Scientist: A cysteine flanked by threonines lies in the site this nanobody is designed against, on a lectin MOA-related protein from Dehalococcoides.

The target is: MKPLVMTAEEAFSILHKLHVKTIMIDDELLYYLTEEDWLPILKEASANLPQYQPDRFDCDNFSIAVIAHISEKYRLNSCGMARGESPQGYHAWNVILTEHGPKFFEPQTCTLFEFNGGGYSADMVYFG

The starting nanobody is: EVQLVESGGGLVQPGGSLTLSCAASGSLSGMNALAWYRQAPGKKRELVAGIASNGNALYMDSVKGRFTISRDNAKNSVYLQMNSLRAEDTAVYYCAAQDLRGRTLKEYWGQGTLVTVSS

Computed backbone of the complex, before any changes:
Amino acid sequence: MKPLVMTAEEAFSILHKLHVKTIMIDDELLYYLTEEDWLPILKEASANLPQYQPDRFDCDNFSIAVIAHISEKYRLNSCGMARGESPQGYHAWNVILTEHGPKFFEPQTCTLFEFNGGGYSADMVYFG
Amino acid sequence: EVQLVESGGGLVQPGGSLTLSCAASGSLSGMNALAWYRQAPGKKRELVAGIASNGNALYMDSVKGRFTISRDNAKNSVYLQMNSLRAEDTAVYYCAAQDLRGRTLKEYWGQGTLVTVSS
């Protein structure tokens, strides 16, 4: 598997056009994948996540655990955290960069969906 | 290819209960996500509840404590137990499944079942 590359400026521009209010990107280059190559990785990253526990392992912890797995195993920095409004209230989840732009991933239910889809609206995106 | 068929919708009084069922034509055991969505007239379709293969469940705020999603892989079915129903729960409810196992994302949707909560 060979990652695709975009600049932080390109990623910022994409997210800005999608109306993300707060965009934080730590690196100058983002190494990302096609959607096809993401699918098995997202399933793997979610396979052993623990049960939800308020304040001890909740939405932000799920997001962090997925990011850490992908970073550690695959050396990819294109799975980040998103925060914003959702059907569950104010919530944290993941965003991935694909050849078709960013997509949302709900780690609690291992669900991939369109950016701003499913009632999710990101006001903050962070790529470390 | 998997087909999803919902059942259990109907007319119920406020405070009542209904169980929605969703039967699949194929195995659900490999599906990463199973969910119930709903759409009221003039509103966007919204996630009501979702459940991962490991049993982690996620609920919209307004249904927490009243609705319970469950899956039964042996029966290739997913359920939504709806208790303490309110008028605002009136909607067409859709069963959905997502499969990440292949080379392309596969999504399956049922045709919907109408739930009406009214006196």
């Amino acid at each position: 598997m060979k990652p695709l590359v975009m600049t932080a400026e390109e990623a910022f521009s994409i997210l800005h056009k999608l109306h993300v209010k707060t965009i934080m990107i730590d690196d100058e280059l983002l190494y990302y994948l096609t959607e096809e190559d993401w699918l098995p990785i997202l399933k793997e990253a979610s396979a052993n996540l623990p049960q939800y526990q308020p304040d001890r392992f909740d939405c932000d912890n799920f997001s962090i655990a997925v990011i850490a797995h992908i970073s550690e195993k695959y050396r990819l920095n294109s799975c980040g955290m998103a925060r914003g409004e959702s059907p569950q209230g104010y919530h944290a989840w993941n965003v991935i960069l694909t050849e078709h732009g960013p997509k949302f991933f709900e780690p609690q239910t291992c669900t991939l969906f369109e950016f701003n889809g499913g009632g999710y609206s990101a006001d903050m995106v962070y790529f470390g | 290819e998997v087909q999803l068929v919902e059942s259990g919708g109907g007319l119920v009084q406020p405070g009542g209960s209904l169980t929605l069922s969703c039967a699949a034509s194929g195995s659900l055991s490999g599906m990463n996500a199973l969910a119930w969505y709903r759409q009221a007239p003039g509103k966007k379709r919204e996630l009501v509840a979702g459940i991962a293969s490991n049993g982690n469940a996620l609920y919209m705020d307004s249904v927490k404590g009243r609705f319970t999603i469950s899956r039964d892989n042996a029966k290739n079915s997913v359920y939504l137990q709806m208790n303490s129903l309110r008028a605002e729960d009136t909607a067409v409810y859709y069963c959905a499944a997502q499969d990440l196992r292949g080379r392309t994302l596969k999504e399956y949707w049922g045709q919907g079942t109408l739930v009406t909560v009214s006196s």

Numbering runs sequentially along each chain, not by an antibody scheme. How do the two meet?

Colleague: All the structures and mutation effects here are computed, not measured. In the binder's CDR1, N32 hydrogen-bonds to the backbone of that cysteine, C110, and A33 rests against target T111. CDR2 reaches target Q51, F62 and T109, while CDR3 meets target E36, L39 and L112. Each step is compared with the parent, the best design so far.

Scientist: Does A to H at position 52, in CDR2, improve binding, or is it a liability?

Colleague: Neither; it's predicted to be neutral, so the parent stays. Alanine touches target T109. Histidine also reaches target Q108 and C110 and hydrogen-bonds to S46. The cost of burying a polar ring may offset those gains.

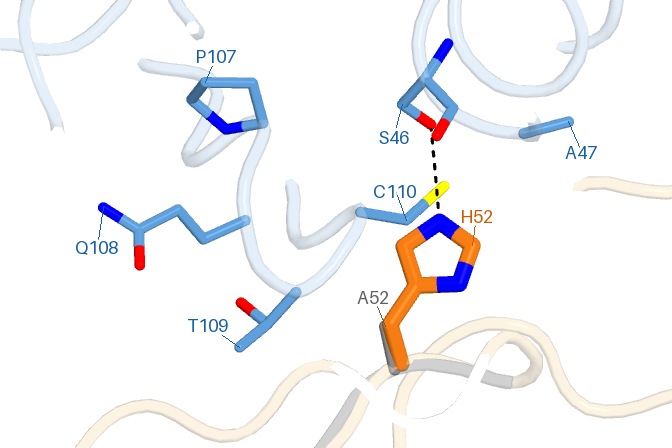
A to H at position 52, with the old side chain gray, the new one orange, and target residues including S46, T109 and C110 blue. These views use one predicted model apiece and draw its polar contacts as dashes; some don't hold up in repeat predictions, and the text doesn't count them.

Scientist: Will the target be bound less tightly after A to D at position 52?

Colleague: Yes, less tightly, by prediction. Aspartate touches target T109 just as alanine does. It probably loses some water around its charge without finding a partner in return.

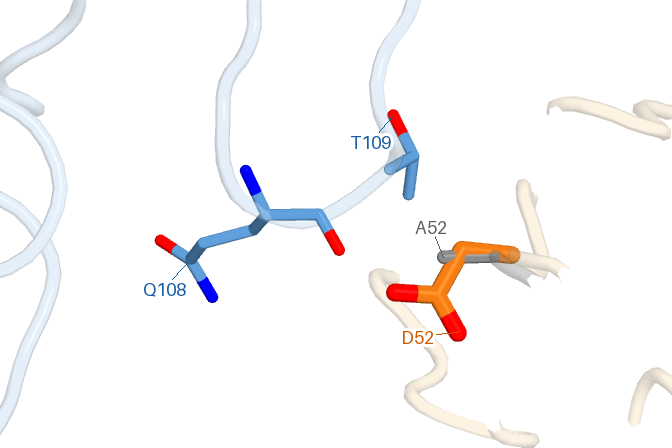
A to D at position 52, beside target Q108 and T109.

Scientist: Might the variant with L to N at position 58, in CDR2, be expected to bind more poorly?

Colleague: No; it's expected to bind better, and it becomes the parent. Asparagine keeps leucine's contacts with target Q88 and T109 but leaves E106. A small amide may suit these polar surroundings better. Elsewhere, binder L47 meets target P87 and binder N56 hydrogen-bonds to target Q51, though binder Q98 loses its packing against target L112.

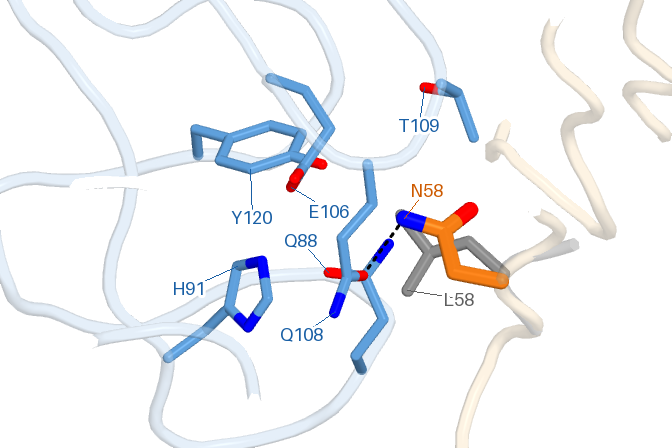
L to N at position 58, among target Q88, E106 and T109.

Scientist: If Y to F at position 59 and R to S at position 101 were the only differences from the parent, would binding remain the same?

Colleague: No, predicted binding would increase, and both carry forward. Before and after, position 59 in CDR2 only grazes target P87 and Q88, and position 101 in CDR3 only grazes target K43. Removing a positive charge near that lysine could help, but the contacts don't settle it, and neither mutation appears alone.

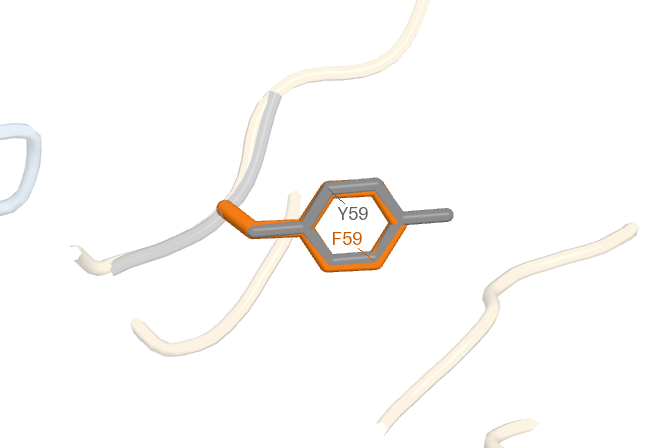
Y to F at position 59, with no target residue close enough to draw.

Scientist: Does the variant with N to I at position 56, in CDR2, hold on more tightly?

Colleague: Seemingly not; its predicted grip loosens sharply. Asparagine hydrogen-bonds to the backbone of target P50 and lies against Q51 and F62. Isoleucine touches target L49, F62 and Q108, but its side chain cannot hydrogen-bond. Nonpolar contact appears to be a poor substitute here.

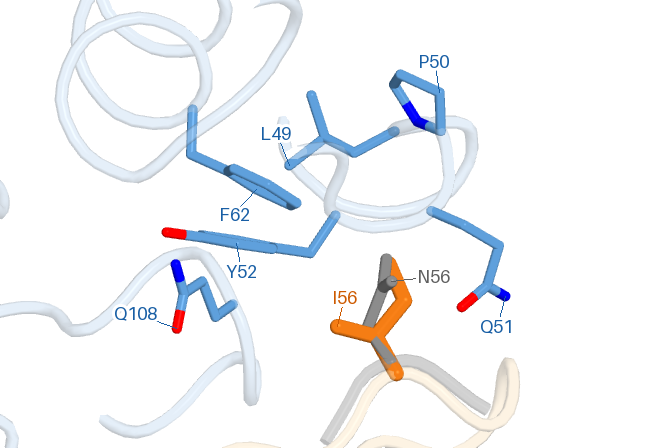
N to I at position 56, near target P50, Q51 and F62.

Scientist: Is E to P at position 107, in CDR3, an improvement or a liability?

Colleague: It's a large predicted liability, although neither residue steadily touches the target. Binder N32 loses its hydrogen bond and packing with target C110, binder A33 shifts from target T111 to C110, and framework L47 picks up target G118 and Y120. Proline restricts the backbone, so it may reshape the loop and alter how the nanobody sits.

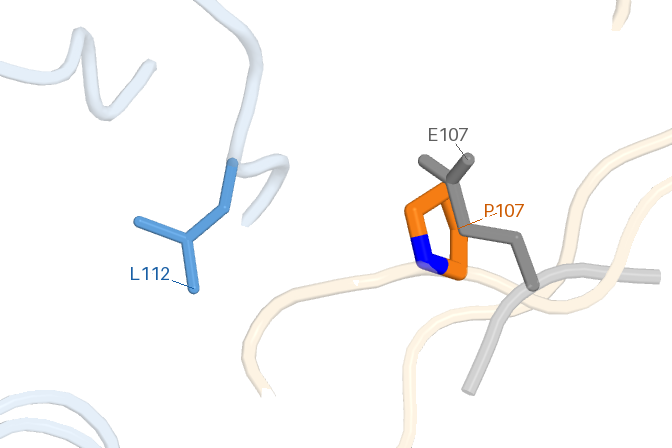
E to P at position 107, with target L112.

Scientist: Will the target be bound less tightly after L to K at position 100, in CDR3?

Colleague: Yes, far less tightly in the prediction. Lysine keeps leucine's contact with target L39 and hydrogen-bonds to the backbone of C110, while binder N32 loses its hold on that cysteine. Lysine seems to displace a useful contact while bringing charge onto a hydrophobic patch.

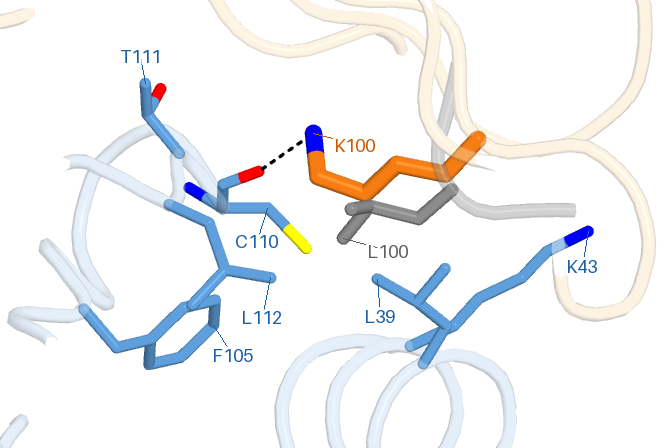
L to K at position 100, near target L39, K43 and C110.

Scientist: Might A to I at position 33, in CDR1, be expected to weaken binding?

Colleague: Yes, much poorer binding is expected. Isoleucine keeps alanine's contact with target T111 and adds T109, but binder N56 comes away from target F62. The branched side chain may wedge apart surfaces that fit closely around a methyl group.

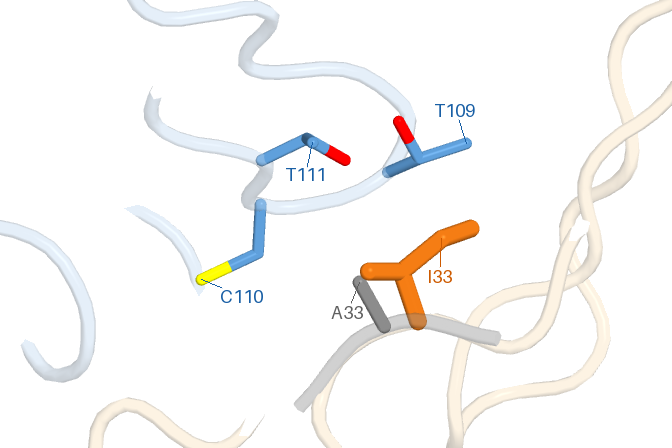
A to I at position 33, facing target T109, C110 and T111.

Scientist: If L to G at position 105, in CDR3, were the only difference, would binding remain the same?

Colleague: No, it's predicted to decrease. In this parent, leucine only brushes target E35, L39 and L112, and glycine no longer reaches L112. That small difference explains little; glycine may also make the loop too flexible.

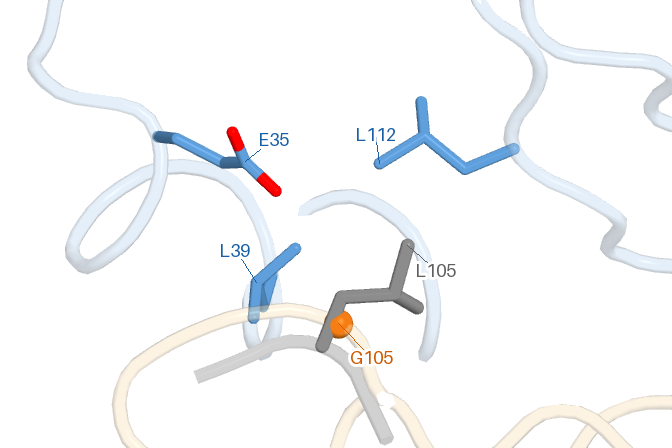
L to G at position 105, with target E35, L39 and L112.

Scientist: Does the variant combining A to H at position 52 with N to S at position 56 hold on more tightly?

Colleague: Seemingly not; its modelled grip loosens. Histidine again hydrogen-bonds to target S46. Serine bonds to the backbone of target Q108, giving up asparagine's contacts with P50, Q51 and F62. Histidine alone is neutral in an earlier parent, so suspicion falls on serine, though this step doesn't isolate it.

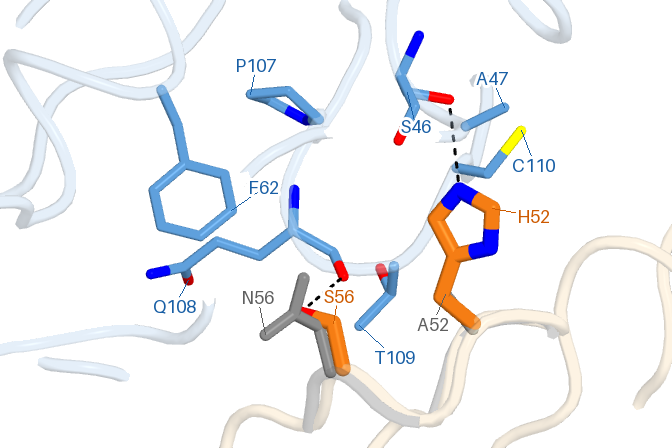
A to H at position 52 and N to S at position 56, among target S46, F62 and Q108.

Scientist: Does G to V at position 102, in CDR3, improve binding, or is it a liability?

Colleague: Neither; computed binding is about the same, and glycine stays. Either residue just skims target L39. New hydrogen bonds link binder N54 and K64 to the backbone of target A47 and Q88, respectively, without evident benefit.

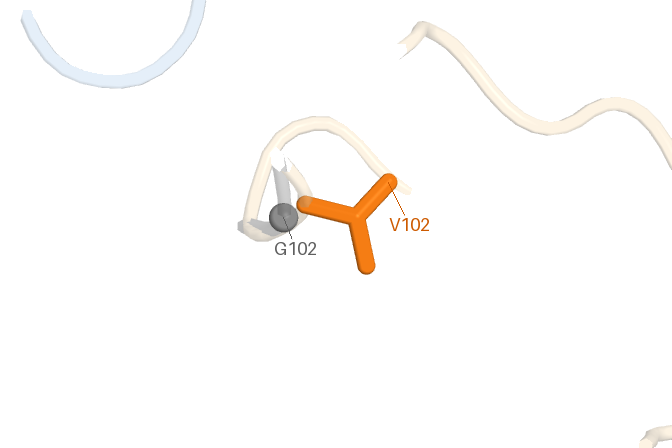
G to V at position 102, with no target residue near enough to show.

Scientist: Will the target be held less tightly after A to L at position 52?

Colleague: Yes, less tightly, the prediction says. Leucine touches target Q108 as well as T109, but binder N32 trades its hydrogen bond to target C110 for bonds to K43 and S46. Binder A33 leaves target T111, and binder N56 leaves target F62. Since histidine is tolerated, size alone isn't the explanation; leucine's branched, nonpolar shape may fit less well than a flat ring that can hydrogen-bond.

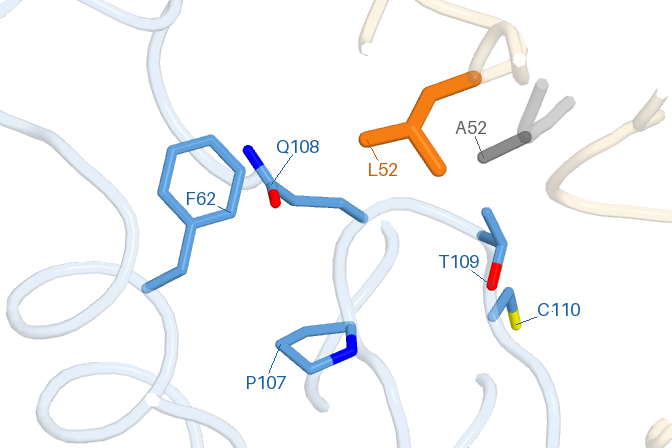
A to L at position 52, near target F62, Q108 and T109.

Scientist: Might the variant with N to Y at position 54, in CDR2, bind more poorly?

Colleague: Yes, poorer binding is expected. In this parent, asparagine makes only glancing contact with target S46, A47, L49 and Q51. Tyrosine lies against target S46, A47 and C110 and hydrogen-bonds to the backbone of S46 and P107. These fuller contacts don't explain the loss.

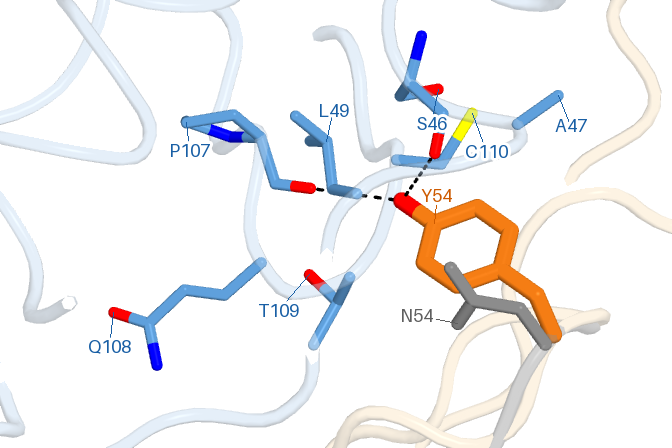
N to Y at position 54, beside target S46, A47, P107 and C110.

Scientist: If L to F at position 100 were the only change to the parent, would binding remain the same?

Colleague: No, it's predicted to increase, and this becomes the parent. Leucine touches target L39, whereas phenylalanine spans L39, F105 and L112. The ring probably covers this hydrophobic patch more fully, which also fits lysine's poor showing.

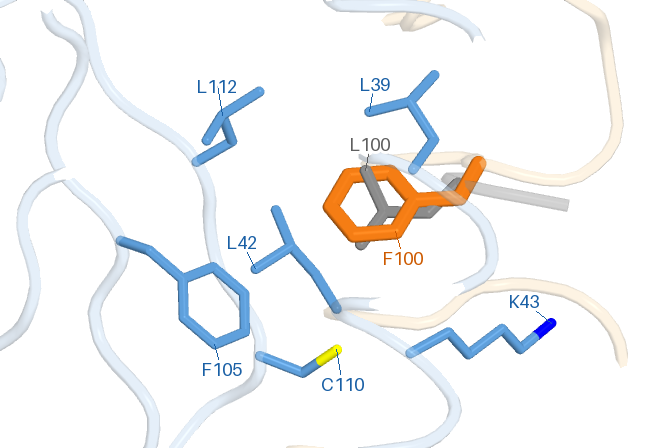
L to F at position 100, against target L39, F105 and L112.

Scientist: Does the variant with A to S at position 52 hold on more tightly?

Colleague: Seemingly not; its predicted grip stays similar, so alanine remains. Serine keeps the contact with target T109, and binder N58 gains a hydrogen bond to target Q88. A small, uncharged replacement apparently disturbs little.

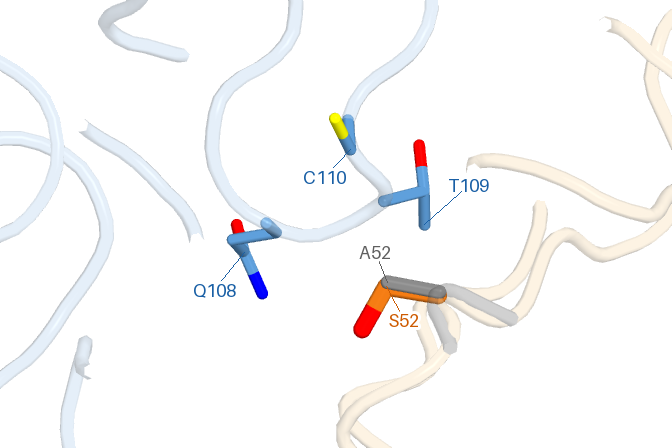
A to S at position 52, beside target Q108, T109 and C110.

Scientist: Which design ranks highest overall?

Colleague: The one with L to N at position 58, Y to F at position 59, L to F at position 100 and R to S at position 101. It's predicted to bind far better than the start, with a confidently modelled interface.

Its sequence is: EVQLVESGGGLVQPGGSLTLSCAASGSLSGMNALAWYRQAPGKKRELVAGIASNGNANFMDSVKGRFTISRDNAKNSVYLQMNSLRAEDTAVYYCAAQDFSGRTLKEYWGQGTLVTVSS

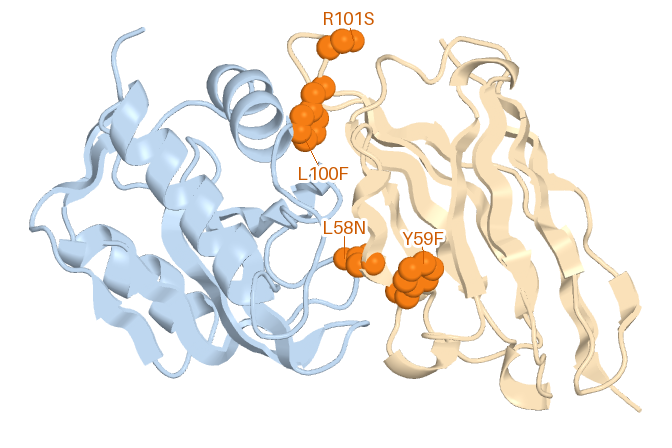
The whole final complex, with the target pale blue, the binder pale orange, and side chains that differ from the start as orange spheres.

Scientist: So what does this target want from a binder?

Colleague: The predictions favor an aromatic ring at binder position 100, over target L39, F105 and L112, and asparagines at positions 56 and 58, the first bonding to the backbone of target P50 and the second lying against Q88 and T109. They favor a small alanine at 33, and F59 with S101 as a pair. Position 52 accepts alanine, serine or histidine.

The bond from binder N32 to target C110 looks worth preserving, since every variant that loses it ranks lower. Binder D61 and Q98 also bond to the backbone of target P87 and L112, and binder R103 forms a salt bridge with target E36, though no step mutates these positions.

The predictions argue against lysine at binder position 100, aspartate or leucine at 52, isoleucine at 33 or 56, and tyrosine at 54. They also disfavor glycine at 105 and proline at 107, where direct contact is slight or absent but the shape of CDR3 may be at stake.